The target was a response regulatory domain-containing protein from Chloracidobacterium: MKRVLVADDDIGIRAVIKSTLGREFEVVTVENGKLALEALQRDPQIACLLLDLDMPEMDGSETYRRLRQMPALADLPVIILTGNTSVQTEVDALRAGVVTYFRKPFSPGQLLSIVKATTRQRP

The starting design was a 76-residue minibinder: SLSEAQKAKLPLDRQMAFSEGKYDEANDAVKQNKKEGTAASKALVREKLQNFKKATAKQRHLKYKFKAAEARERNQ

Modelled complex:
């Protein structure tokens, strides 16, 4: 099974994502951007990052910026999850090269579908 | 003659230019909506954002095709 990392400070969101993806993916969860970067550097088998923008210590935008500067991670697919309703934030994320942007609350079926499509295209 | 990777690069480059245009349109619609805040300007934002999302999805697909061709050439 391919491994997916989830960075979200909300324990309920982490639990929903584990329930949604856990039959088809090995789901690893962390609660902030710093832990996400550490996990990505230590585990080259992570095939996709689900990234919350609204984390308290290191926000998702800074996390994304840092991972794109690391050559081993520059092509890692990133899917944004956020409660933020700002259209400008969504435009900016897409401009920066993320795969897609999901507003919370999200459809579990749609999340599973995009994660499957995203990880299927990776060698 | 062009290699497989070079052939895959051409549609990627065209799509990147197309995506830049869709970014500009989405950005302009957002600016106009901040000014107006009408149902029409909000609908335009949704339309332009959807167009930009479609463009970036196609760009990502073409980038993966280019990267795959590149990797095959390195392994030859």
């Amino acid at each position: 099974m391919k491994r997916v990392l989830v960075a979200d400070d909300d324990i309920g969101i982490r639990a929903v994502i584990k329930s949604t993806l856990g039959r088809e993916f090995e789901v690893v969860t962390v609660e902030n951007g710093k832990l996400a970067l550490e996990a990505l550097q230590r585990d080259p088998q992570i095939a996709c990052l689900l990234l919350d923008l609204d984390m308290p210590e290191m926000d998702g935008s800074e996390t994304y910026r840092r991972l794109r500067q690391m050559p081993a991670l520059a092509d890692l697919p990133v899917i944004i999850l956020t409660g933020n309703t700002s259209v400008q934030t969504e435009v900016d994320a897409l401009r920066a090269g993320v795969v897609t942007y999901f507003r919370k609350p999200f459809s579990p079926g749609q999340l599973l579908s995009i994660v499957k499509a995203t990880t299927r295209q990776r060698p | 003659s062009l290699s497989e990777a070079q052939k895959a690069k051409l549609p990627l480059d065209r799509q990147m230019a197309f995506s830049e245009g869709k970014y500009d349109e989405a950005n302009d619609a957002v600016k106009q909506n901040k000014k107006e805040g009408t149902a029409a300007s909000k609908a335009l934002v949704r339309e332009k954002l959807q167009n930009f999302k479609k463009a970036t999805a196609k760009q990502r697909h073409l980038k993966y095709k280019f990267k795959a061709a590149e990797a095959r050439e390195r392994n030859q």

The site centered on a target helix bearing hydrophobic Val87, Val91 and Leu94 among polar Gln88, Glu90 and Arg95, and extended to Val99 in the following loop and Gln121 near the C-terminus. Two binder helices lay against this surface.

Every structure and effect on binding described here came from computation, not measurement. Each mutant was built on and compared with the parent, meaning the best design up to that point.

## Mutant 1: Y23L, N27G

Both swaps fell in binder helix 1, where Tyr23 rested against the target's Val91 and Arg95 and Asn27 hydrogen-bonded to its Gln88. The mutant scored below the parent and was dropped. It could not be placed reliably on the target. Losing the aromatic ring may have cost packing, and glycine may have loosened the helix.

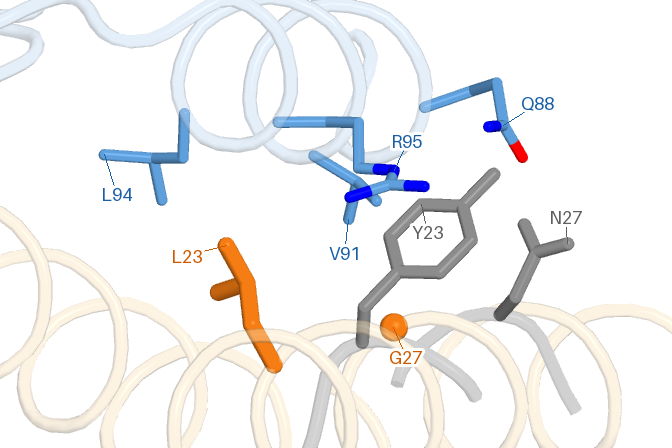
Y23L and N27G are overlaid on the parent's pose near target Gln88, Val91 and Arg95, with old side chains gray, new ones orange and target residues blue. In every panel, a dashed line is a polar contact in that particular model; the discussion ignores those that don't recur across predictions.

## Mutant 2: L49M, R60S, Y64F

In binder helix 2, Leu49, Arg60 and Tyr64 touched target Glu90, Val99 and Gln121, respectively. Replacing all three was computed to be unfavorable, and the parent stayed. The mutant's position was uncertain. Serine may have been too short to reach Val99, though either other swap could have contributed.

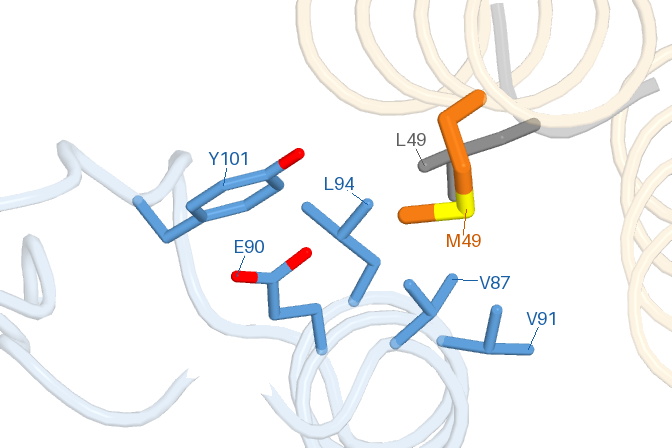
L49M is shown among target Val87, Glu90, Val91 and Leu94.

## Mutant 3: V30I

This swap added one carbon to binder Val30, which sat against target Val87. It scored above the parent and was carried forward. Ile30 kept the Val87 contact and also reached target Gln88. The likely reason was fuller packing, since isoleucine retains valine's branched, hydrophobic character while extending a little farther.

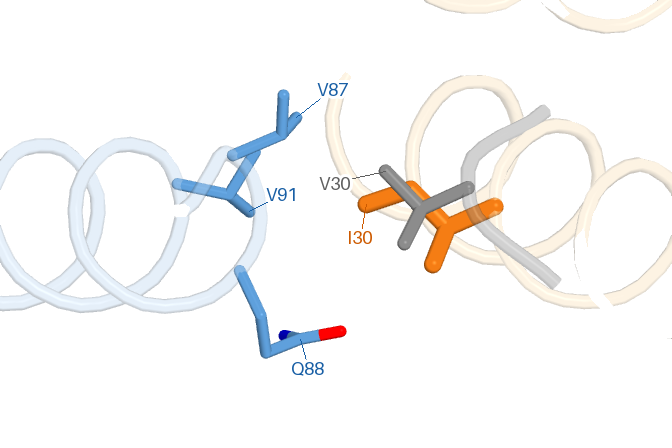
V30I is shown beside target Val87, Gln88 and Val91.

## Mutant 4: E20N, F52K, T56I

Binder Glu20 formed a salt bridge with target Arg95. Phe52 covered the target's Val91, Leu94 and Arg95, while Thr56 grazed Leu94. The mutant scored far below the parent and was discarded, with no dependable model of the complex. Lysine at 52 would put a positive charge on a hydrophobic patch beside Arg95, just as E20N removed that arginine's acidic partner. Either could plausibly hurt, but no swap was isolated.

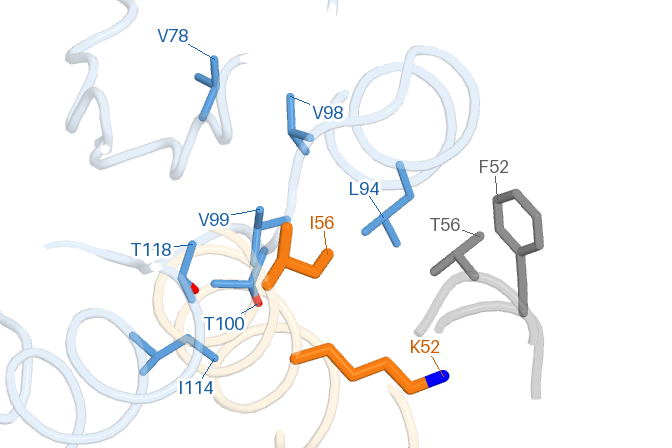
F52K and T56I are overlaid on the parent's pose near target Leu94, Val98 and Val99.

## Mutant 5: E20S, K53N, R60S

Three charged binder residues became small and neutral. Glu20 had paired with target Arg95, Lys53 had paired with target Glu90 while touching Leu94, and Arg60 had lain against target Val99, hydrogen-bonding to its backbone. The set was computed to be strongly unfavorable and was not kept. No clear binding arrangement emerged, perhaps because both salt bridges and the hold on the loop were removed together.

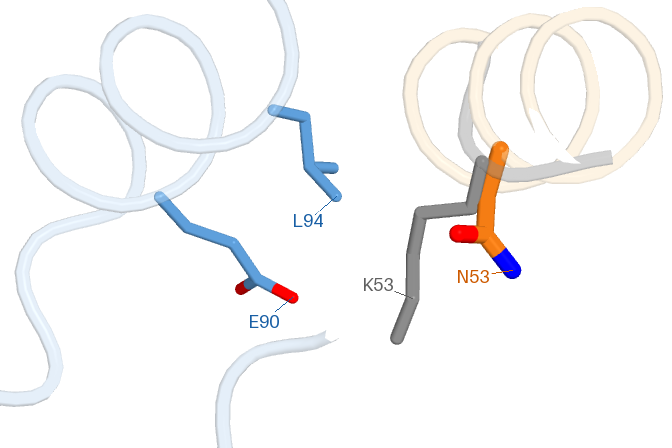
K53N is overlaid on the parent's pose beside target Glu90 and Leu94.

## Mutant 6: E20Y, T56I, H61N

On the binder, Glu20 bridged to target Arg95, Thr56 brushed target Leu94, and His61 had no lasting contact. This mutant scored far below the parent, which remained in place. Its contacts could not be assigned. It shared the loss of Glu20's charge with the previous two mutants, suggesting that the salt bridge mattered, although T56I had also recurred.

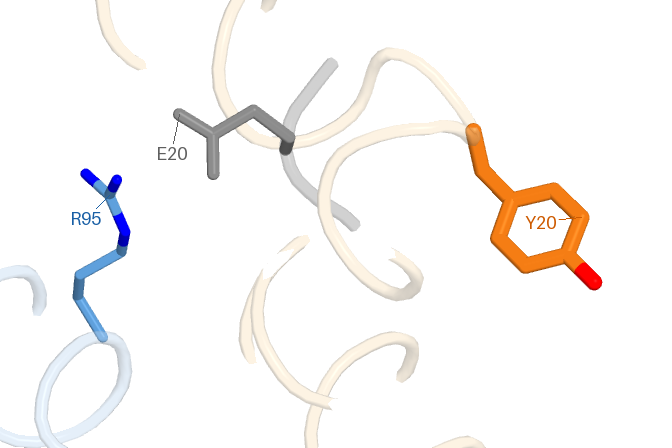
E20Y is overlaid on the parent's pose next to target Arg95.

## Mutant 7: Y23D, N27S, R60F

Binder Tyr23 lay on target Val91 and Arg95 and hydrogen-bonded to the latter. Asn27 only skimmed target Gln88 and Val91 in this parent, and Arg60 held target Val99. The swaps were computed to be very unfavorable and were abandoned. The binder found no convincing placement. Aspartate might in principle pair with Arg95, but it offers Val91 little hydrophobic surface, one possible cause among the three changes.

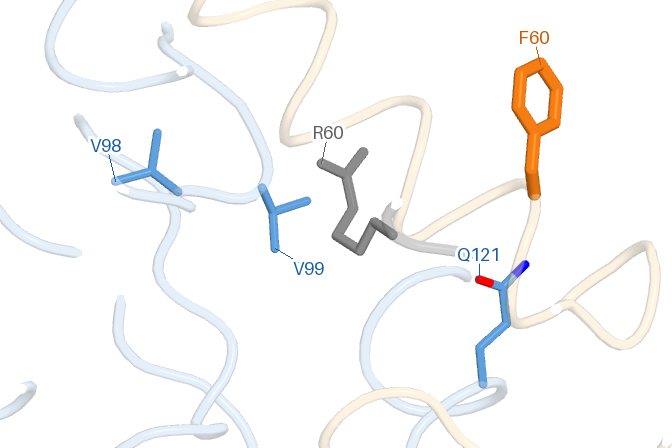
R60F is overlaid on the parent's pose near target Val98, Val99 and Gln121.

## Mutant 8: Y23A

Here binder Tyr23 alone was cut back to a methyl group, removing the ring that met target Val91 and Arg95. The mutant scored far below the parent, so tyrosine stayed. No trustworthy pose remained. As a single swap, this showed that the predicted interface depended on Tyr23, probably for its broad packing surface and perhaps also for its hydrogen bond.

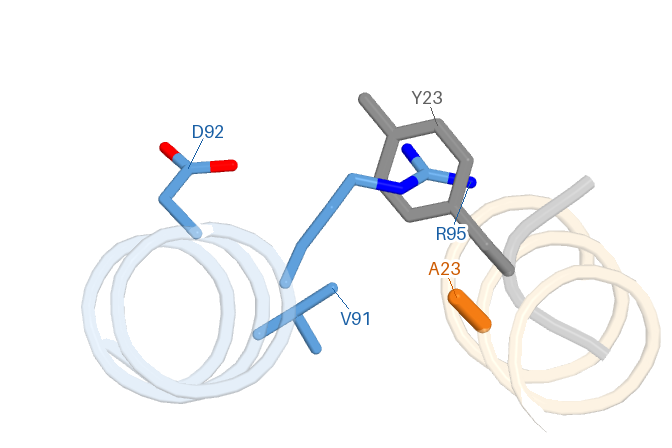
Y23A is shown with target Val91, Asp92 and Arg95.

## Mutant 9: N27S, K58R, A71I

Binder Asn27 lightly touched target Gln88 and Val91, whereas Lys58 and Ala71 had no stable partners on the target. The result was level with the parent, which was retained. Ser27 made the same glancing contacts. Elsewhere, binder Tyr23 gained a hydrogen bond to target Asp92 and Thr56 settled onto target Leu94, without net benefit. Position 27 apparently did not require asparagine.

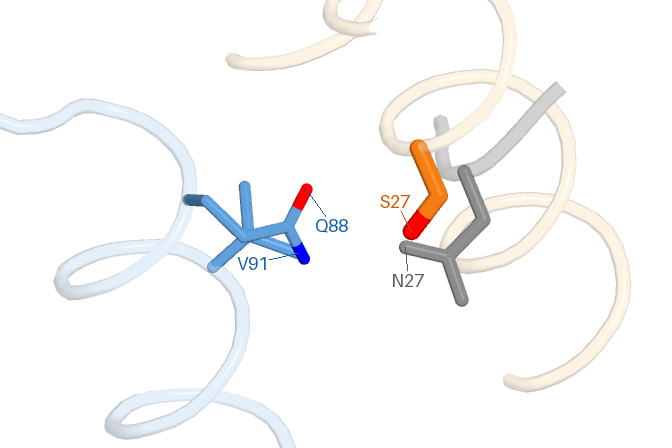
N27S is shown facing target Gln88 and Val91.

## Mutant 10: A26V, K53R, Y64W

All three binder side chains grew. Ala26 had scarcely reached target Val91, Lys53 had engaged target Glu90 and Leu94, and Tyr64 had leaned on target Gln121. The combination was computed to be favorable and became the parent.

Val26 now packed against Val91. Arg53 kept the Glu90 salt bridge but left Leu94 and approached the like charge of target Arg103, while Trp64 only brushed target Arg122. Binder Thr56 gained packing on Leu94, and Arg60 added a hydrogen bond to the backbone of target Val98. Better filling around Val91 was a plausible explanation, but the gain belonged to the set.

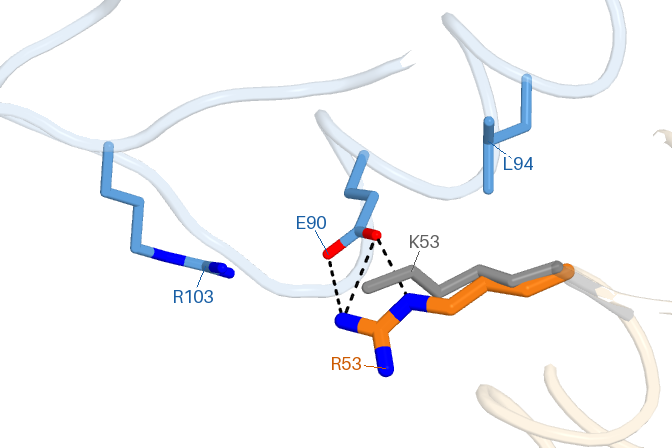
K53R is shown with target Glu90, Leu94 and Arg103.

## Mutant 11: N27S, R60I

In this parent, binder Asn27 hydrogen-bonded to target Gln88, and Arg60 bonded to the backbone of target Val98 and Val99 while resting on Val99. The mutant scored above the parent, and both swaps were kept. Ser27 made no persistent contact, Ile60 still lay against Val99, and binder Trp64 gained a contact with target Pro77. The lost hydrogen bonds thus seemed dispensable. A compact hydrophobic residue may have suited Val99 better than a flexible charged one, though R60I was not tested alone.

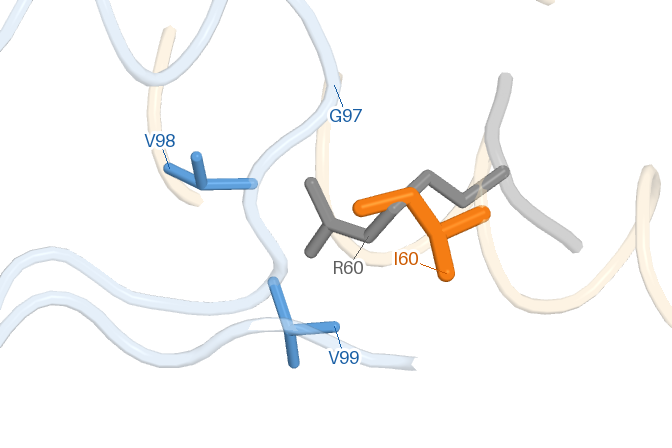
R60I is shown against target Gly97, Val98 and Val99.

## Mutant 12: E20D, V26I, V45L

These conservative swaps altered binder Glu20, the partner of target Arg95, and binder Val26 and Val45, which touched target Val91 and Val87, respectively. Together they scored far below the parent and were rejected. The complex was too uncertain to interpret. Aspartate keeps the charge but might have fallen short of Arg95, and leucine might have crowded Val87.

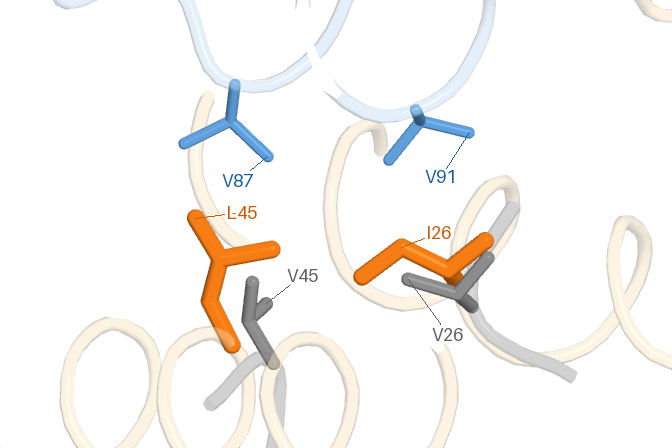
V26I and V45L are shown with target Val87 and Val91.

## Mutant 13: V26I, K67R, A68W

Binder Val26 sat on target Val91, while Lys67 and Ala68 made faint contact with target Asp75 and Pro123, respectively. The mutant scored about the same as the parent and was not adopted. Ile26 still met Val91, Arg67 packed and formed a salt bridge with Asp75, and Trp68 lay on Pro123, which binder Trp64 no longer did. Gains and losses at this edge may have canceled. The tolerance of Ile26 also pointed to E20D or V45L as the likelier trouble in the previous mutant.

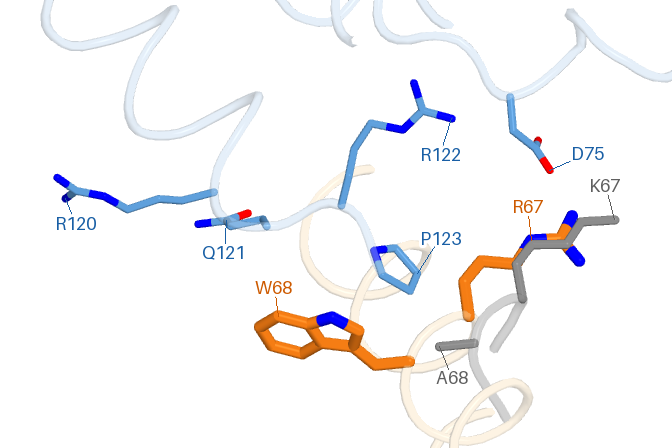
K67R and A68W are shown near target Asp75, Gln121, Arg122 and Pro123.

## Mutant 14: R14E, D28N

Neither Arg14 nor Asp28, both in binder helix 1, consistently touched the target. Changing their charges was computed to be roughly neutral, and the parent stood. The new residues also stayed out of the interface, which probably explained the indifference.

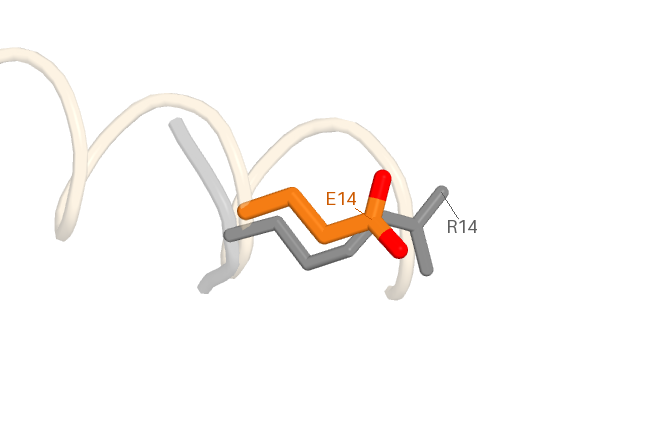
R14E is shown, with no target residue near enough to draw.

## Mutant 15: I30L, F52Q, K67Y

Binder Ile30 contacted target Val87, Phe52 spanned target Val91, Leu94 and Arg95, and Lys67 just reached target Asp75. The swaps were computed to be strongly unfavorable and were set aside. No reliable pose was obtained. As in mutant 4, a polar residue had replaced Phe52, consistent with a need for hydrophobic bulk there, although other swaps accompanied it both times.

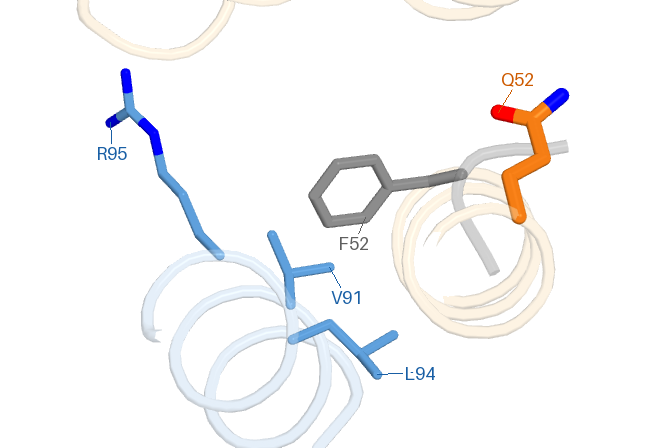
F52Q is overlaid on the parent's pose against target Val91, Leu94 and Arg95.

## Mutant 16: T56L, I60L

Leucine replaced binder Thr56, which rested on target Leu94, and binder Ile60, which rested on target Val99. The pair scored far below the parent and was not retained. Both leucines kept those partners, and binder Arg53 was no longer close to target Arg103, so the contacts did not explain the drop. Shape may have mattered, since threonine and isoleucine branch nearer the backbone than leucine does.

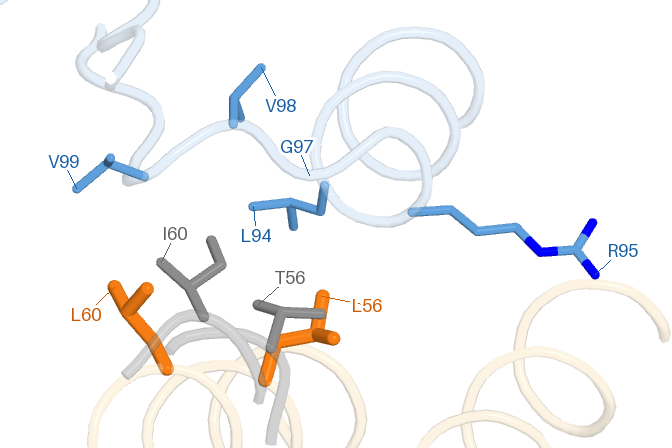
I60L and T56L are shown with target Leu94, Arg95, Val98 and Val99.

## Mutant 17: F18Y, L44K

Binder Phe18 in helix 1 and Leu44 in helix 2 both lacked regular contact with the target. The mutant scored on a par with the parent and did not replace it. Neither new side chain engaged the target, and binder Trp64 lost its contact with target Pro123, suggesting that this peripheral contact counted for little.

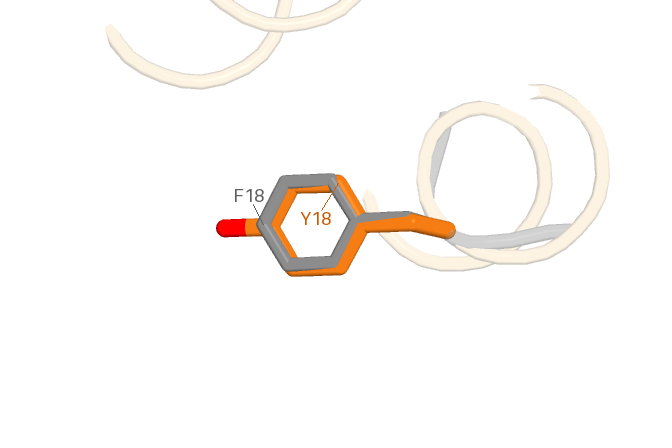
F18Y is shown, with no target residue within drawing range.

## The resulting design and the target's preferences

The best design was mutant 11, which carried A26V, N27S, V30I, K53R, R60I and Y64W. It scored far above the starting design, and its interface was predicted with confidence.

Its sequence was: SLSEAQKAKLPLDRQMAFSEGKYDEVSDAIKQNKKEGTAASKALVREKLQNFRKATAKQIHLKWKFKAAEARERNQ

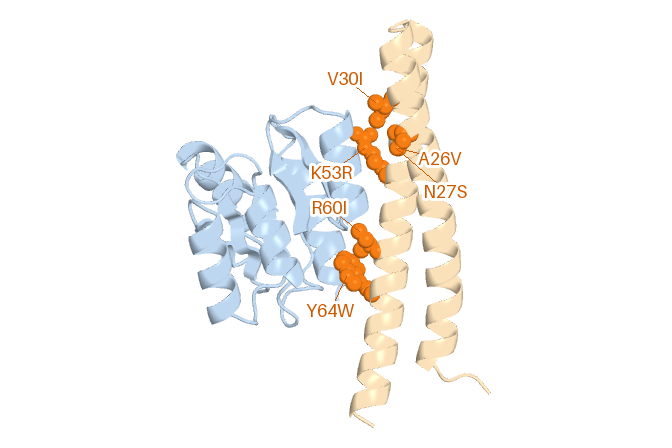
The whole final complex is shown with the target pale blue, the binder pale orange and side chains that differ from the start as orange spheres.

The predictions favored close hydrophobic coverage of the target's Val87, Val91 and Leu94. Aromatic binder residues, Tyr23 and Phe52, occupied the center, with the most direct evidence for Tyr23. Around them, binder Ile30, Val45 and Leu49 covered Val87, valine or isoleucine at 26 met Val91, and Thr56 met Leu94. Isoleucine at 30 was the only gain traced to a single swap. Farther along, binder Ile60 lay on target Val99, and Trp64 on target Pro77, Gln121 and Pro123.

The favored designs also matched the flanking charges, with glutamate at binder position 20 for target Arg95 and lysine or arginine at 53 for target Glu90. Serine was acceptable at 27, while changes away from the interface and added contacts at 67 and 68 brought no net predicted gain.

The predictions argued against shrinking binder Tyr23 and, on the evidence of combined swaps, against making position 52 polar, replacing Glu20 or placing leucine at both 56 and 60. Even swaps that preserved charge or hydrophobicity appeared in strongly unfavorable mutants, so side-chain length and branching seemed to matter alongside chemical class.